Scientist: The target is the Fe-S cluster assembly protein HesB from Nocardioides: MLTLTENASTIVKQLTHVPEAPETAGLRISGAAEEGFAVTAAGQPEAGDSVVEQDGAVVYLDATAAQQLDAMVLDAGVDDTGAVQFGLTAQA

The starting nanobody, numbered sequentially, is: EVQLVESGGGLVQAGGSLRLSCVASGITVSESVIAWYRQPPGNERDWVATIYRNIELQADSVKGRFTVSRDNAKNTLYLQMNSLEPEDTATYYCWDNDNDIWGQGTLVTVSS

In silico complex, binder last:
Amino acid sequence: MLTLTENASTIVKQLTHVPEAPETAGLRISGAAEEGFAVTAAGQPEAGDSVVEQDGAVVYLDATAAQQLDAMVLDAGVDDTGAVQFGLTAQA
Amino acid sequence: EVQLVESGGGLVQAGGSLRLSCVASGITVSESVIAWYRQPPGNERDWVATIYRNIELQADSVKGRFTVSRDNAKNTLYLQMNSLEPEDTATYYCWDNDNDIWGQGTLVTVSS
């Protein structure tokens, strides 16, 4: 199952935990690594999504993403150019 | 003192376009989490879009029709609204996450 670093959880919450948002608001990761994963806002899961909830952050994964990210850690941060970067590393 | 001031609203025919502006002071828009919201007459305030650095998220109802951008030199956020429909009629607000500050809003009316 995908896990999040503290930094990733914080950024996911900043992007999705906004006024008037449903409690189920989160980020949705879809697609496959070979095409580049897509990140979108989601107020609720779509049919067949896997749900990852950690530290108040909610991430939805379509079936392909869930399979490919099963043993991964999602990290996020702001790089030297000021851009948010998402990163994936293997679980220990 | 943090302030957000929206402008650019008005009357537009369905299928038309408008660009809204949100001029910020007291924050740096290029480093802040800022969102656009809208409140249709007689309804609750709905999330429209969020921008944080290189990340832009949009509500499904406006996806592909609305684009968020910014001009860092003017410390201004923009909401480009295309293919407008009557259901897009609302008062549009910008909101700053870090300080929980709202602008006063700008009214957009889309007629058929």

Colleague: All structures and outcomes here come from computation rather than experimental measurement.

Scientist: What does p.Arg53Pro do in the binder's CDR2?

Colleague: It is predicted to destabilize the complex. Arg53 lies against target Val78, Gly82 and Val84 and hydrogen-bonds to the Gly82 backbone. The variant cannot be placed reliably, but proline lacks both arginine's reach and its hydrogen-bond donors.

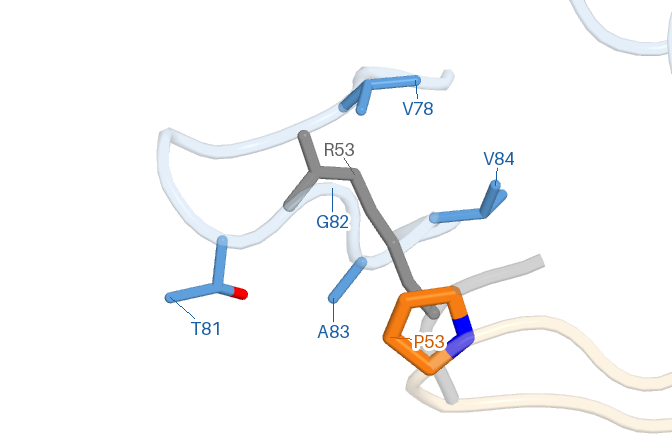
The p.Arg53Pro site, with the old side chain gray, the new one orange, and target Val78, Gly82, Val84 and their neighbours blue. Only one of the repeated predictions is pictured each time, with dashes for its possible hydrogen bonds; some don't hold up in repeat predictions, and the text doesn't count them.

Scientist: And p.Asn54Asp next door?

Colleague: Predicted binding is reduced. Asn54 touches target Ala83 and Val84 and hydrogen-bonds to the Val84 backbone. Aspartate's contacts are uncertain, though a charge may be costly against this nonpolar stretch of strand.

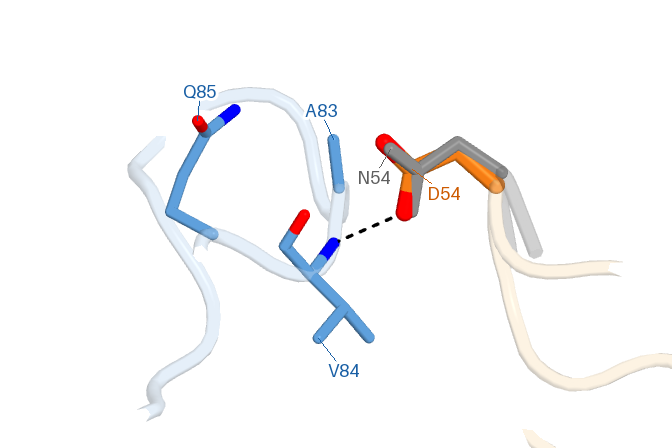
Replacement p.Asn54Asp beside target Ala83, Val84 and Gln85.

Scientist: What about an uncharged ring there, p.Asn54Tyr?

Colleague: That is also predicted to be deleterious. No dependable arrangement emerges, so I can only infer that tyrosine is too bulky to reproduce asparagine's backbone bond.

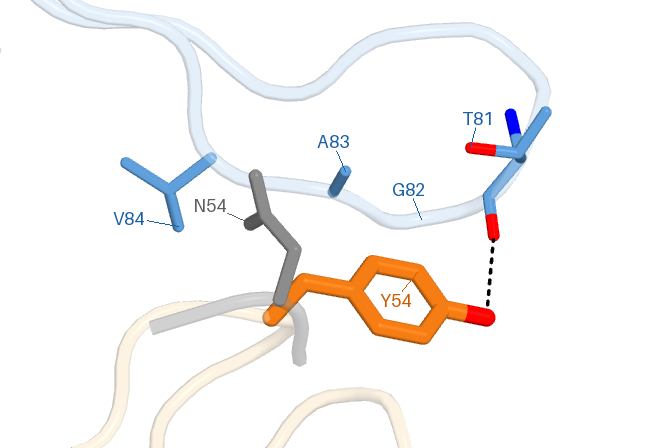
Replacement p.Asn54Tyr near target Gly82, Ala83 and Val84.

Scientist: How does p.Tyr52Glu fare, in the same loop?

Colleague: The modelled interface deteriorates. Tyr52 rests on target Leu15 and Val84. The variant's geometry is unclear, but a carboxylate is probably a poor partner for those hydrophobic side chains.

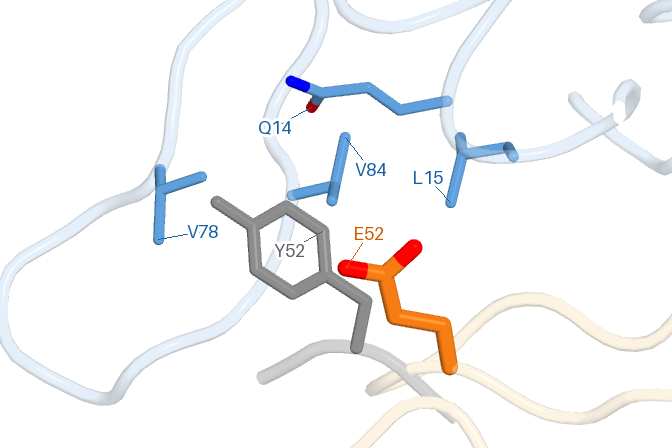
Replacement p.Tyr52Glu with target Gln14, Leu15, Val78 and Val84.

Scientist: And p.Ser30Ala in CDR1?

Colleague: It is predicted to be neutral. Neither residue keeps a lasting contact with the target, so the starting sequence remains the best design so far.

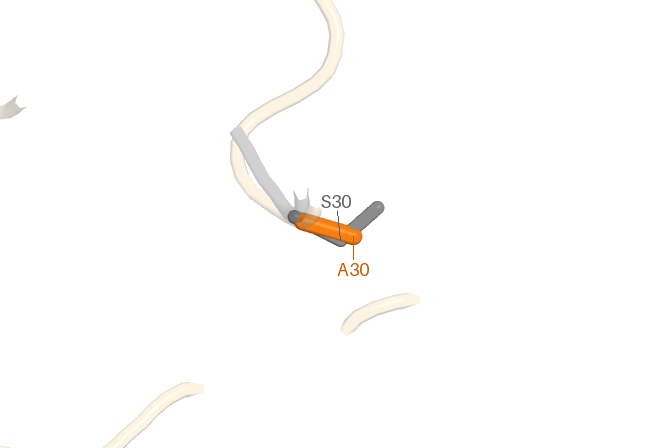
Replacement p.Ser30Ala, with no target residue near enough to draw.

Scientist: What happens with p.Tyr52Trp/p.Leu57Ile in CDR2?

Colleague: Predicted binding is reduced. Tyr52 meets target Leu15 and Val84, while binder Leu57 meets target Leu15, Leu27, Thr40 and Ala41. Both replacements stay hydrophobic, suggesting a problem of shape, but there is no trustworthy structure and neither can be blamed alone.

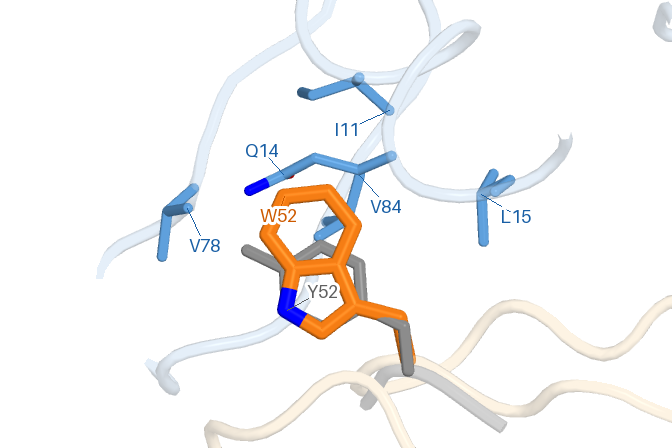
Replacement p.Tyr52Trp among target Ile11, Gln14, Leu15, Val78 and Val84.

Scientist: How about p.Arg53Met?

Colleague: It is predicted to be deleterious. Its placement is unresolved. Methionine is long and flexible, but its side chain cannot donate a hydrogen bond to target Gly82, a shortcoming it shares with proline that may explain both results.

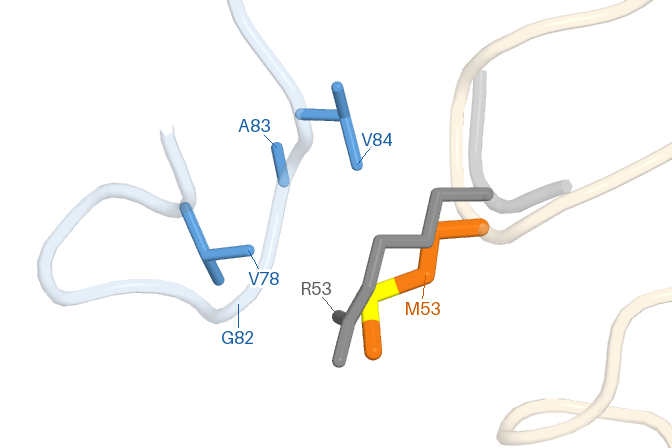
Replacement p.Arg53Met beside target Val78, Gly82 and Val84.

Scientist: What does p.Val33Thr do in CDR1?

Colleague: The modelled interface improves greatly. Val33 simply touches target Gln14, whereas the similarly sized threonine hydrogen-bonds to both its backbone and its side chain, which probably explains the gain. Binder Thr50 also picks up target Leu15, binder Tyr52 reaches Gln14, and binder Glu44 no longer sits near the like-charged target Glu20. This becomes the best design so far.

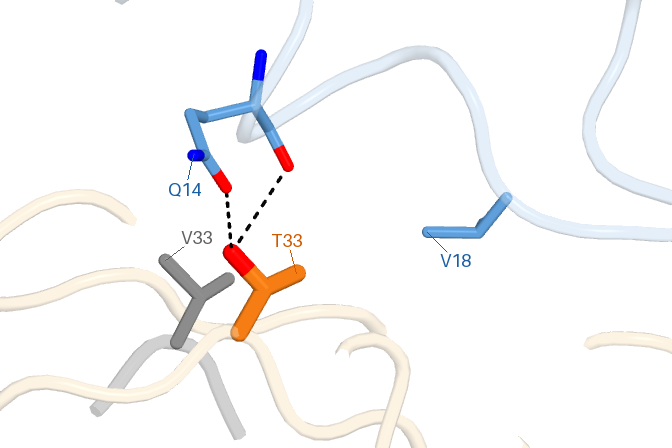
Replacement p.Val33Thr with target Gln14 and Val18.

Scientist: On that background, what about p.Asn54Asp/p.Ile55Val in CDR2?

Colleague: Predicted binding is sharply reduced. Asp54 keeps the backbone bond to target Val84 but stops packing against that residue. Ile55 touches target Leu15, Val84 and Phe86, and the shorter valine misses Phe86. Binder Thr33 also loses its bond to the target Gln14 backbone. Either replacement could contribute, and neither is kept.

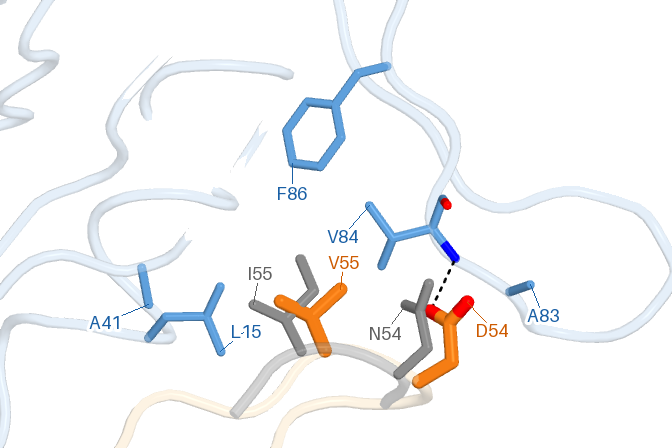
Replacements p.Asn54Asp/p.Ile55Val near target Leu15, Ala83, Val84 and Phe86.

Scientist: And p.Ile55Leu?

Colleague: It is predicted to stabilize the complex substantially. Leucine touches the same target residues, Leu15, Val84 and Phe86, so the contacts do not explain the gain. Branching farther from the backbone may let it settle more comfortably. Leu55 joins Thr33 in the best design so far.

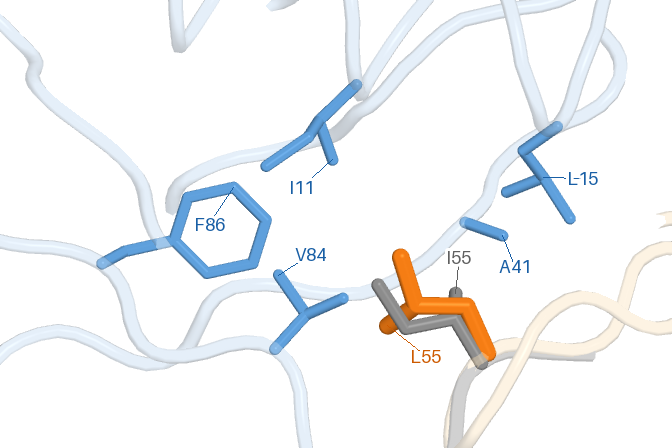
Replacement p.Ile55Leu among target Leu15, Val84 and Phe86.

Scientist: What comes of p.Thr33Leu/p.Leu55Phe?

Colleague: The modelled interface deteriorates markedly. Leu33 touches target Gln14 without threonine's hydrogen bonds. Phe55 keeps leucine's partners and adds target Val39 and Thr40, but binder Thr50 and Leu57 lose target Leu15, and binder Tyr52 loses Gln14. Lost polar bonds, crowding by the ring, or both could be responsible.

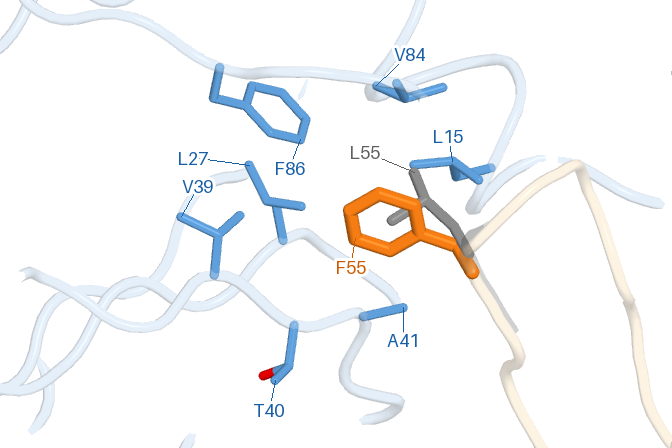
Replacement p.Leu55Phe with target Leu15, Val39, Thr40, Val84 and Phe86.

Scientist: How does p.Leu57Phe/p.Asp100Lys fare, spanning CDR2 and CDR3?

Colleague: It is predicted to be beneficial. Phe57 retains leucine's contacts with target Leu15, Ala41 and Ala42 and extends to Thr16, Ala25 and Gly43. Binder position 100 has no persistent contact either way. Binder Asn97 gains a backbone bond to target His17 and touches Val18, while binder Tyr37 and Trp95 lose target Glu20 and Val18, respectively. A broad ring covering small residues is a plausible cause, but its effect is not isolated. Both replacements are carried forward.

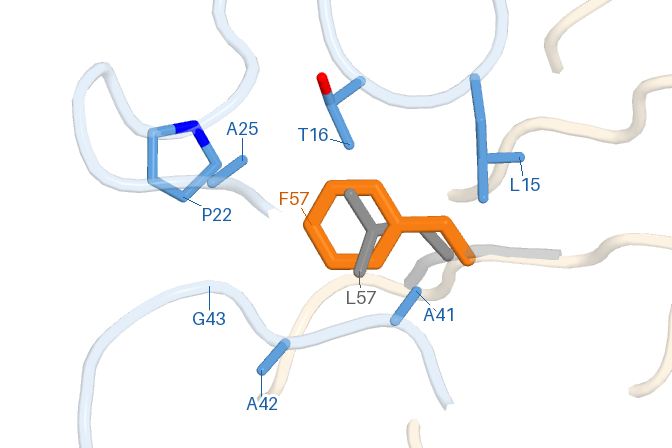
Replacement p.Leu57Phe against target Leu15, Thr16, Ala25, Ala41, Ala42 and Gly43.

Scientist: And p.Phe57Met/p.Asn97Trp, in those same loops?

Colleague: That is predicted to destabilize the complex strongly. Met57 holds target Thr16, Ala25 and Ala41 but gives up Leu15, Ala42 and Gly43. Trp97 touches target His17 and Val18 without asparagine's backbone bond. Binder Tyr37 and Trp95 recover their earlier contacts, apparently too little to offset the combined losses.

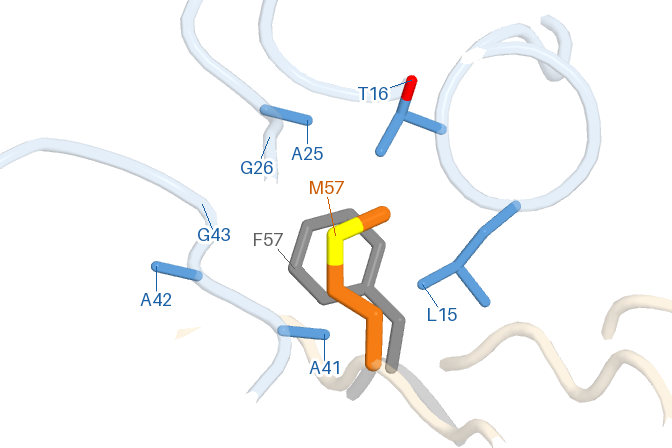
Replacement p.Phe57Met near target Leu15, Thr16, Ala25 and Ala41.

Scientist: What about p.Arg53Tyr/p.Gln58Tyr in CDR2?

Colleague: Predicted binding is greatly reduced. Arg53 supplies packing against target Val78 and Val84 and the Gly82 backbone bond, while binder Gln58 has no stable partner. The variant yields no credible placement. Losing arginine fits the earlier results, though Tyr58 may also contribute.

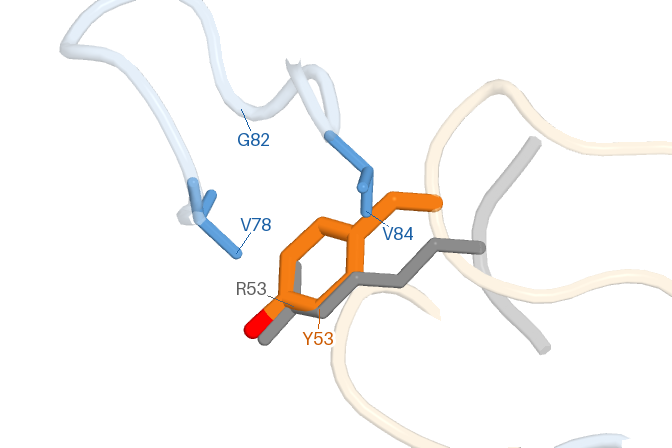
Replacement p.Arg53Tyr beside target Val78, Gly82 and Val84.

Scientist: What does p.Thr50Ala do, also in CDR2?

Colleague: It is predicted to be deleterious. Thr50 only grazes target Leu15 and Val18. Alanine packs against Val18, and binder Tyr37 and Tyr52 gain target Glu20 and Leu15, respectively. These contacts leave the decline unexplained, and threonine stays.

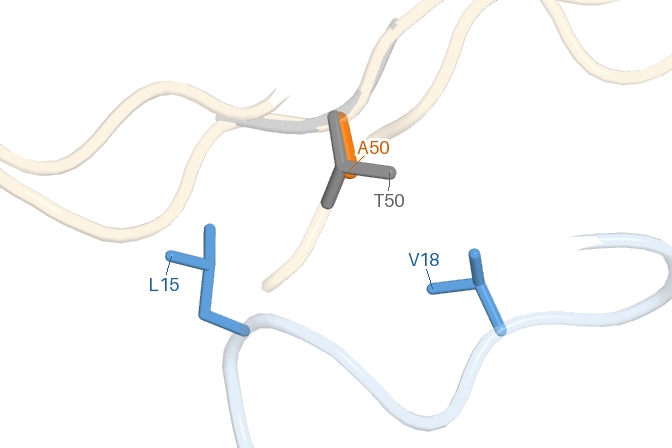
Replacement p.Thr50Ala with target Leu15 and Val18.

Scientist: And p.Thr33His?

Colleague: The modelled interface deteriorates severely. Histidine keeps the bond to the target Gln14 backbone and touches Leu15, but loses the side-chain bond. Binder Trp47 loses target Val18, Glu20 and Ala21, and binder Glu44 again approaches Glu20. Although binder Tyr52 and Phe57 gain target Leu15 and Leu27, respectively, the larger side chain may shift the binder unfavorably.

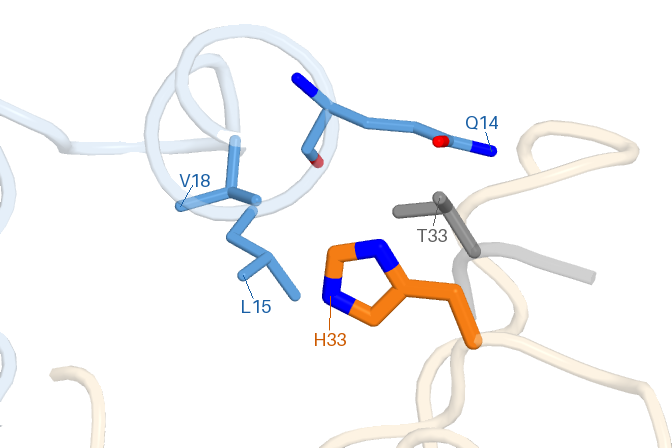
Replacement p.Thr33His near target Gln14, Leu15 and Val18.

Scientist: Which design is best overall?

Colleague: It carries p.Val33Thr/p.Ile55Leu/p.Leu57Phe/p.Asp100Lys. Its interface is modelled with confidence, and predicted binding is greatly improved over the start. Its sequence is: EVQLVESGGGLVQAGGSLRLSCVASGITVSESTIAWYRQPPGNERDWVATIYRNLEFQADSVKGRFTVSRDNAKNTLYLQMNSLEPEDTATYYCWDNDNKIWGQGTLVTVSS

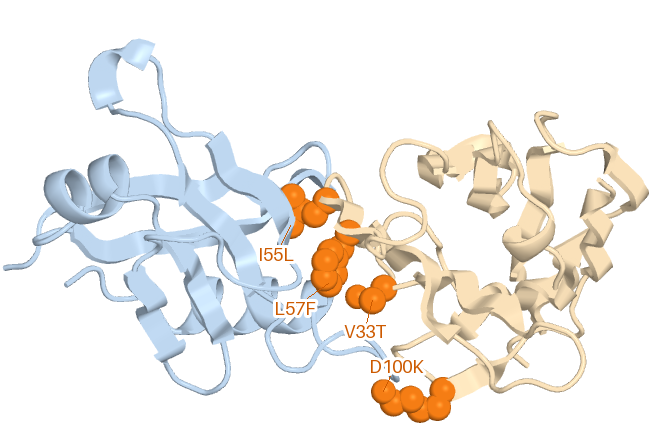
The final complex, with the target pale blue, the binder pale orange and the side chains that differ from the start as orange spheres.

Scientist: So what does this target want from a binder?

Colleague: The predictions favor well-fitted hydrophobic side chains surrounded by hydrogen bonds, many to the target's backbone. In CDR2, that means Leu55 against target Leu15, Val84 and Phe86, Tyr52 against target Gln14 and Val84, and probably Phe57 across the patch around target Ala41. Binder Arg53 and Asn54 bond to the target strand at Gly82 and Val84. Position 33 does best with a small polar threonine that engages both the backbone and side chain of target Gln14.

In the final model, binder Tyr37, Trp47, Trp95 and Asn97 also hold the target loop from His17 to Pro22, and binder Asp60 and Asp98 bond to target Gln44 and Gln14, although none is tested alone.

The predictions argue against the replacements tried for Arg53 and Asn54, against glutamate at 52, alanine at 50 and larger residues at 33. Paired replacements also cast doubt on valine or phenylalanine at 55 and methionine at 57. Extra contacts alone do not ensure better predicted binding, so favor side chains that fit while preserving the hydrogen bonds.